How do you grip a helical surface that mixes exposed hydrophobic side chains with several carboxylates and an arginine? A binder has to cover the greasy parts without leaving nearby charges buried and unpaired. That was the problem for this nanobody, whose target was a plasmid stabilization system protein from Planctomycetota.

Target sequence: MKHVVKILPRAEADIERNAQWWADHHSIDQAVKWFYGVRSQVLSLDEFPESHSLSYENDKFPYEIREKLVGLGSRPSYRAVFTIRDGTVFVVALLAAEQDRLRPDDVHL

Starting nanobody: QVQLVESGGGMVQPGGSLRLSCAASGFTYEDLLSSWVRRAPGKGPEWVSTIFWVTGPTYYADSVKGRFTISRDNAKNTLYLQMNSLKPEDTALYYCARLTYDQDTNKETIHWGQGTQVTVSS

Co-folded model of the target and the binder:
């Protein structure tokens, strides 16, 4: 059974901010391709969302939080952070895979 | 059944201004990203401008930078292109393209309008 995927406002802004980085440092064509591609990867969480690893921050949260590595090319460099409730996947942030940290106060379900 | 309708085109003298609009017919999905593309007589499509809807960053082709401004009105769900200091080489059929997201089907779709003609001549 497929899950509903909801990209929350913080995650939407994270995706756009990173697309803006691509536009500013490379080209609008690359930014648009990245934007489409990453959103497609995030929306694929509608199937088997529980198969993805617990996030780096999971022990800081009072509920399970998971992550999926995303990004175009051979090495995904972002992580889509999400939680699952009542058949819905809530994508709460898109972070750099190695440097950013999410805190519970940053998440508004 | 969603259709995009461009308007605001017409004939104008060099140095003049026009404002193009792109409105959805019927009701709509969440907009993500939108662009203006133009096709001059006998030429292929040329990207003009793009806006990301959530946070609002804008981008322009070098040929229009400083003269054209893309914007949106979230309340009216309408995309605009303000064109100032128009030149004969801006003569083209202008199309809007809007990427939307349908939460009911979990699908992203690119919608295109039929275009609005802009003619810049003395």
């Amino acid at each position: 059974m497929k899950h509903v995927v909801k990209i929350l406002p913080r995650a939407e802004a994270d995706i756009e901010r990173n697309a803006q980085w691509w536009a500013d440092h490379h080209s609008i064509d690359q930014a648009v391709k990245w934007f489409y591609g990453v959103r497609s990867q995030v929306l694929s969480l509608d199937e088997f969302p529980e198969s993805h690893s617990l996030s780096y921050e999971n022990d800081k949260f009072p509920y399970e939080i998971r992550e999926k590595l995303v990004g175009l090319g051979s090495r995904p460099s972002y992580r889509a952070v999400f939680t699952i409730r009542d058949g819905t996947v809530f994508v709460v942030a898109l972070l750099a895979a190695e440097q950013d940290r999410l805190r519970p106060d940053d998440v508004h379900l | 059944q969603v259709q995009l309708v461009e308007s605001g085109g017409g004939m104008v003298q060099p140095g003049g201004s026009l404002r193009l609009s792109c409105a959805a017919s019927g009701f709509t999905y969440e907009d993500l990203l939108s662009s203006w593309v133009r096709r001059a007589p006998g030429k292929g499509p040329e990207w003009v401008s793009t806006i990301f809807w959530v946070t609002g960053p804008t981008y322009y082709a070098d040929s229009v930078k400083g003269r054209f401004t893309i914007s949106r009105d979230n309340a009216k769900n309408t995309l605009y292109l303000q064109m100032n200091s128009l030149k004969p080489e801006d003569t083209a059929l202008y199309y809007c393209a809007r990427l939307t997201y349908d939460q009911d089907t979990n699908k992203e779709t690119i919608h295109w309008g039929q275009g609005t003609q802009v003619t810049v001549s003395s």

All structures and binding changes here were computed rather than measured, and reflect how a structure prediction model judged each variant's interface. Residues are numbered sequentially along each chain, not by an antibody scheme.

In the starting model, the nanobody's CDR2 lay along the target helix running from E12 to D24, CDR1 touched target F35 and R39, and CDR3 reached target Y36, L43 and V5. Each round made swaps in the incumbent, meaning the best design so far, and was judged against it.

Round 1 tried E30R/Y101H, and the modelled interaction got stronger. In CDR1, E30 had sat close to the like charge of target E12. Arginine turned that into a salt bridge, although it had target R39 nearby. In CDR3, Y101 had hydrogen bonded to the backbone of target V5 and rested on L43, whereas histidine only grazed R39 and L43. The charge reversal looked the likelier source of the gain, but neither swap was tested alone. Both were carried forward.

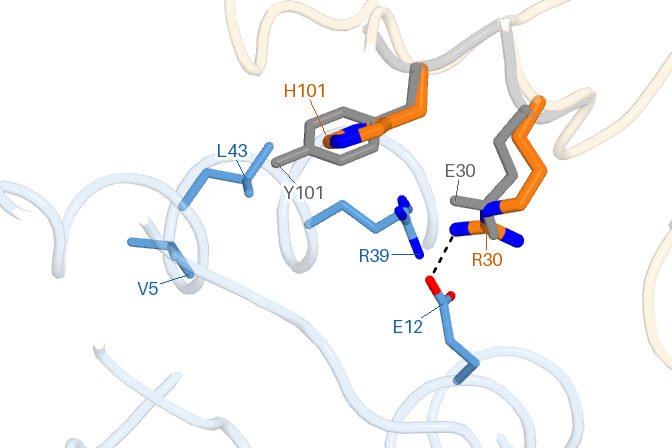
E30R/Y101H with target V5, E12, R39 and L43, showing old side chains in gray, new ones in orange and target residues in blue. In every panel, a dashed line is a polar contact in that particular model; the text goes by what most predictions agree on, which may be fewer bonds.

In round 2, L32H/F52R was predicted to destabilize the complex severely. Binder L32 had leaned on target F35 and R39, while F52 in CDR2 had covered target E16, A19 and F35. The variant could not be placed reliably, so there were no new contacts to interpret. Putting polar groups around F35 plausibly spoiled a hydrophobic patch, and the pair was dropped.

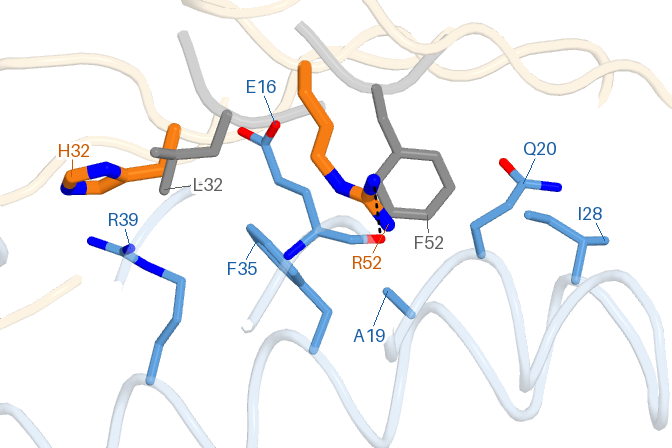
L32H/F52R with target E16, A19, F35 and R39.

N106S, in round 3, left the predicted stability about where it was. Both asparagine and serine at this CDR3 position merely brushed target V5 and L43, so there was apparently little to lose or gain. The incumbent kept N106.

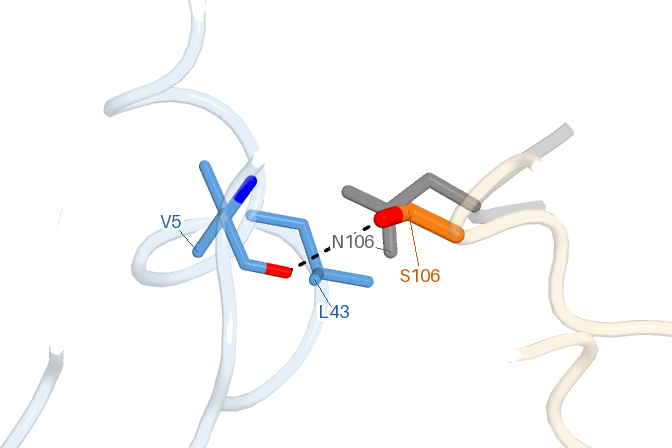
N106S beside target V5 and L43.

With E108Y in round 4, the modelled interaction became much weaker. The CDR3 glutamate had formed a salt bridge with target R39 and lain against R39 and L43. The tyrosine variant gave no trustworthy binding geometry and was discarded. Losing the negative charge, adding a bulky ring, or both could have been responsible.

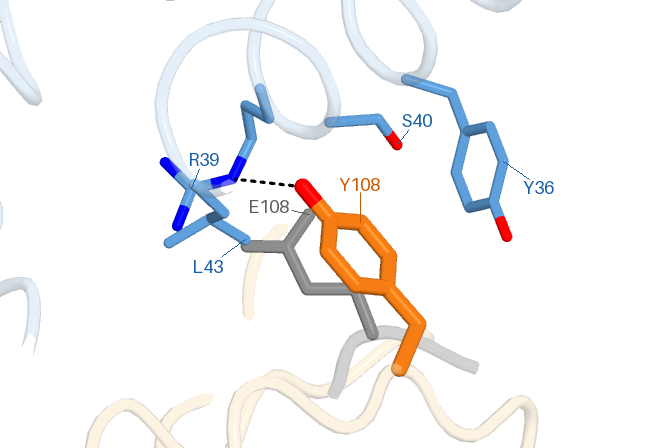
E108Y among target Y36, R39, S40 and L43.

Round 5 brought W53R, which was predicted to destabilize the complex. Either residue at this CDR2 position hydrogen bonded to target E16 through its backbone, and binder V54 even gained a contact with target A13. The contacts did not explain the loss, though tryptophan may have helped shape the loop. W53 stayed.

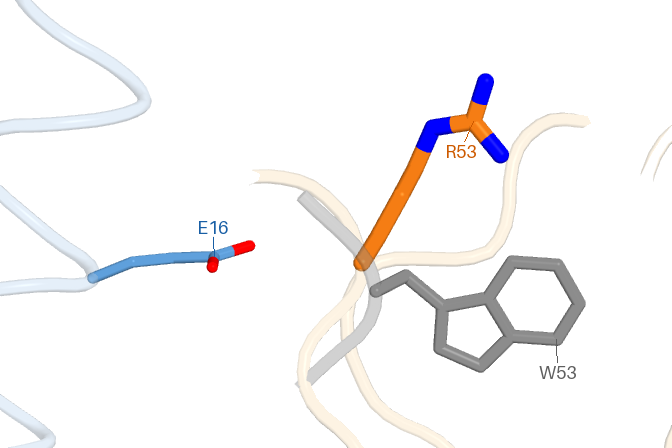
W53R next to target E16.

Round 6 tested E108D, which was predicted to stabilize the complex. Aspartate kept the salt bridge to target R39 but rested against Y36 instead of R39 and L43. Elsewhere in CDR3, Q103 gained a hydrogen bond to the backbone of target V5, and N106 settled against target L43 and bonded to its backbone. Taken with the tyrosine result, this suggested that the position needed a carboxylate, and that a shorter one let the loop sit better. This variant became the incumbent.

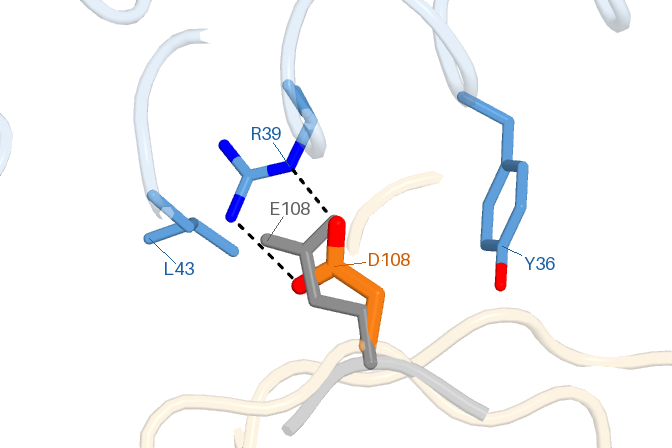
E108D with target Y36, R39 and L43.

After N106Q in round 7, the modelled interaction was about as strong as before. Glutamine gave up the asparagine's contacts with target L43, instead bonding to the backbone of target H3 and V5 and touching V4 and V5. One polar anchor seemed to have been traded for an equivalent one, and the incumbent stood.

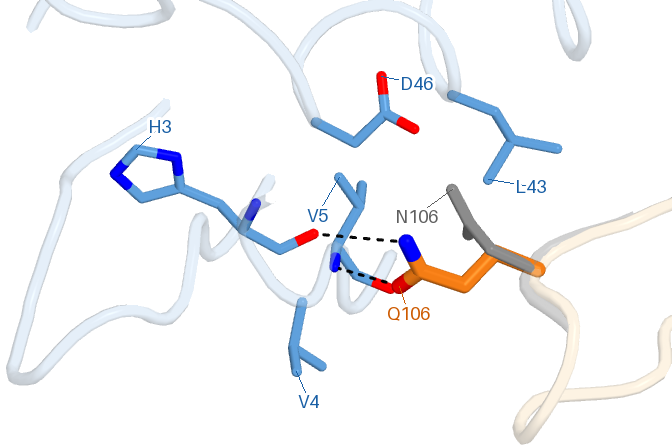
N106Q with target H3, V4, V5 and L43.

L99D weakened the modelled interaction in round 8. This CDR3 leucine had sat against the rings of target F35 and Y36. Aspartate stayed on Y36 and hydrogen bonded to it, but lost F35. Binder L33 also picked up target Y36, while binder T50 lost target I28. The new bond probably could not repay the cost of stripping water from a carboxylate beside aromatic rings, and leucine was retained.

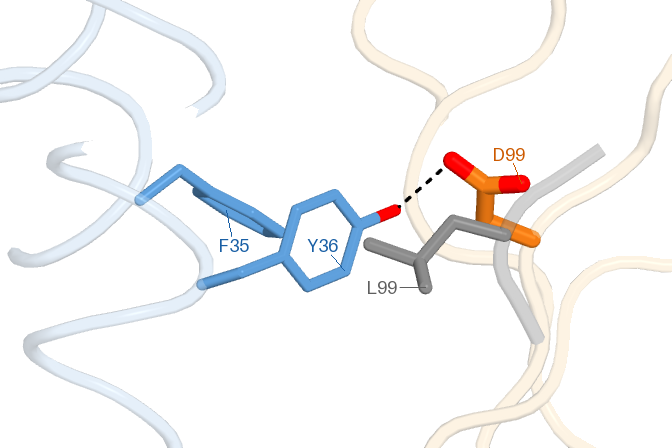
L99D beside target F35 and Y36.

Round 9 combined F52L/P57I in CDR2, and the complex was predicted to be less stable. Leucine kept the phenylalanine's contact with target E16 but no longer reached A19 or F35. Isoleucine touched target Q20 as proline had. Nearby, binder T55 lost a hydrogen bond to Q20, and binder Y59 gained contact with Q20 but lost its bond to target D24. Reduced coverage at position 52 was a reasonable suspect, though not an isolated one. Neither swap was kept.

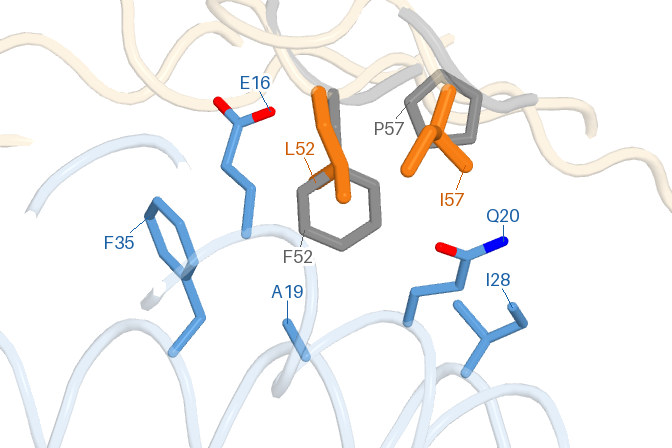
F52L/P57I with target E16, A19, Q20 and F35.

In round 10, P57H made little difference to predicted stability. Histidine took over the proline's contact with target Q20, while binder F52 added contact with Q20 and binder Y59 with target D24. Extra contacts evidently did not guarantee a gain, and the incumbent kept its proline.

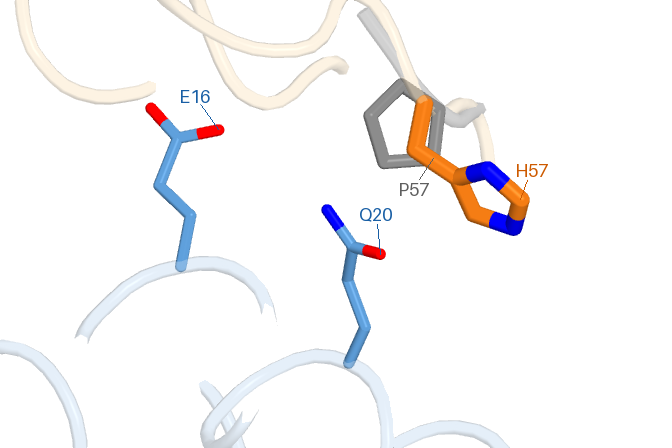
P57H near target E16 and Q20.

The modelled interaction got weaker with L32E/Y59W in round 11. Glutamate preserved the leucine's contacts with target F35 and R39 and added a salt bridge to R39, but it also lay near the negative charge of target E12. In CDR2, tryptophan retained the tyrosine's contacts with target A23 and I28 and its hydrogen bond to D24. It also touched target Q20, which lost its bond to binder T55. Charge repulsion or the larger ring might have outweighed the new salt bridge, and the pair was set aside.

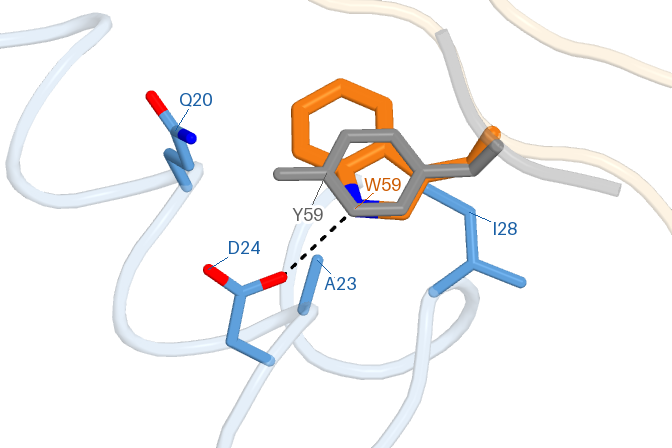
Y59W with target Q20, A23, D24 and I28.

Round 12, V54A, was predicted to destabilize the complex. The CDR2 valine had touched both target E12 and E16. Alanine kept the contact and backbone hydrogen bond with E16 but fell short of E12. Glutamates have nonpolar stems that a branched side chain can cover, which may be why valine did better. It remained in place.

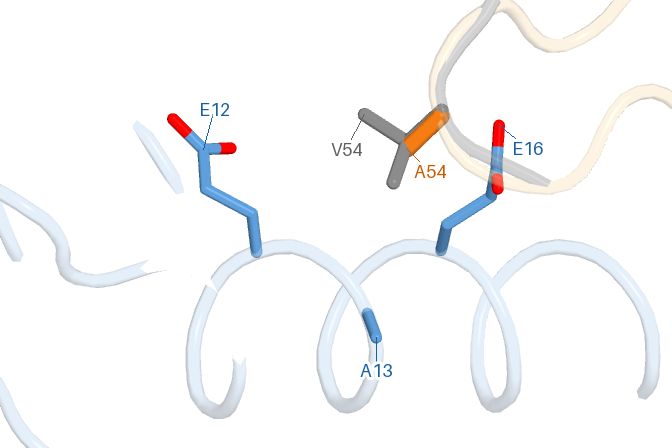
V54A with target E12, A13 and E16.

N106L followed in round 13 and gave a weaker modelled interaction. Asparagine had lain against target L43 and bonded to its backbone, whereas leucine, whose side chain cannot hydrogen bond, touched only target V4. Since glutamine had been tolerated, as had serine in an earlier incumbent, the position appeared to prefer a polar residue. N106 was kept.

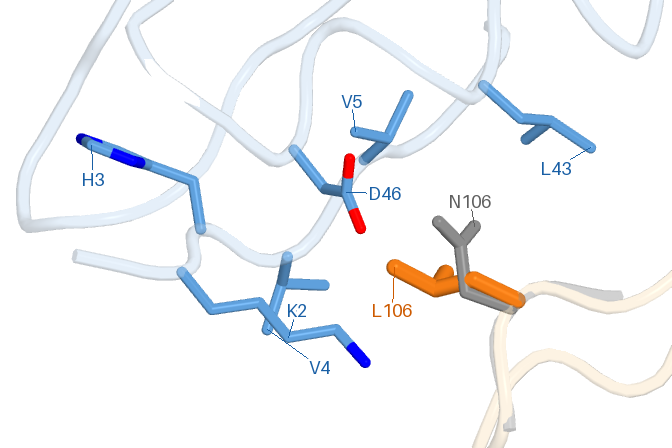
N106L with target V4, V5, L43 and D46.

For T55I in round 14, predicted stability was essentially unchanged. The CDR2 threonine's side-chain hydrogen bonds to target E16 and Q20 gave way to isoleucine packing against A13, E16 and R17. The backbone bond to E16 survived, and binder G56 added its own. These gains seemed to offset the lost hydroxyl, and the incumbent stayed.

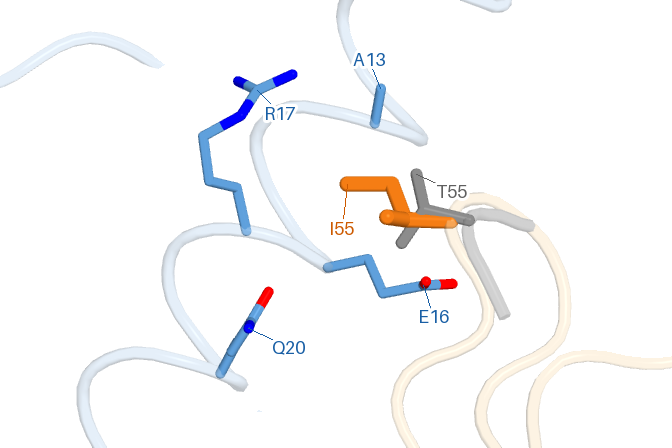
T55I with target A13, E16, R17 and Q20.

Round 15 tried L32I, and the modelled interaction held roughly steady. Isoleucine met target F35 and R39 just as leucine had, suggesting that either aliphatic shape would serve. Binder T55 lost its bond to target Q20 at no evident cost. The swap was not adopted.

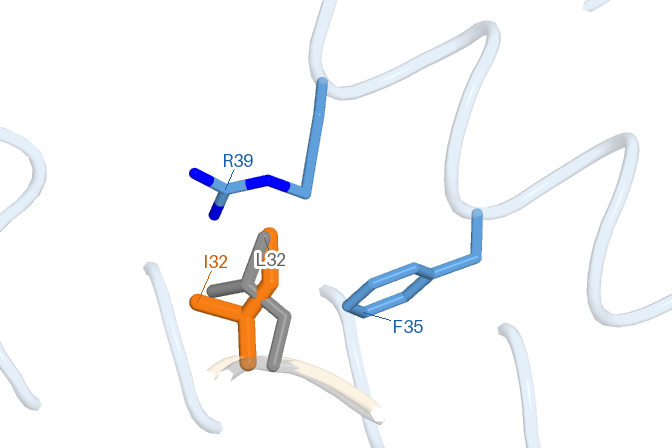
L32I against target F35 and R39.

In round 16, F52M/Y59H was predicted to destabilize the complex. Methionine held on to target E16 and A19 but lost F35. Histidine still touched target A23 and I28, but bonded to Q20 instead of D24, while binder T55 lost its Q20 bond. As in round 9, the F35 contact and the D24 bond disappeared together, so their contributions could not be separated. The incumbent was retained.

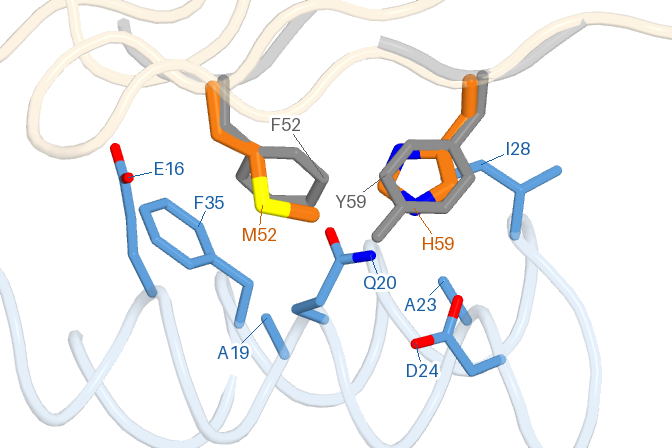
F52M/Y59H with target E16, A19, Q20, D24 and F35.

The best design overall was the one from round 6, carrying E30R/Y101H/E108D. Its interface was confidently modelled, and its predicted interaction was far stronger than that of the starting nanobody.

Final nanobody: QVQLVESGGGMVQPGGSLRLSCAASGFTYRDLLSSWVRRAPGKGPEWVSTIFWVTGPTYYADSVKGRFTISRDNAKNTLYLQMNSLKPEDTALYYCARLTHDQDTNKDTIHWGQGTQVTVSS

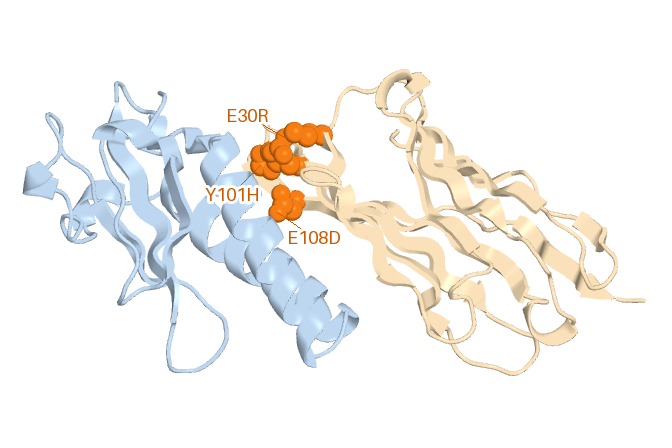
The final complex, with the target in pale blue, the binder in pale orange and the side chains changed by E30R/Y101H/E108D as orange spheres.

For this target, the predictions favored a hydrophobic center, with binder L32, L33, F52 and L99 gathered around target F35, and W47, T50 and Y59 over target I28. Along the acidic helix they favored keeping W53, V54 and Y59, together with the CDR2 backbone bonds to target E16. Around that center they favored matched charges: a short carboxylate at binder 108 for target R39, and probably arginine at binder 30 for target E12, although that swap was only tested alongside Y101H.

The models tolerated isoleucine at binder 32 or 55, histidine at 57 and other polar residues at 106. They disfavored a charge at 99, tyrosine at 108, leucine at 106 and alanine at 54. Every pair that replaced F52 or Y59, or made position 32 polar, also fared worse, so the safer predicted choice was to keep that packing intact and pair the charges around it.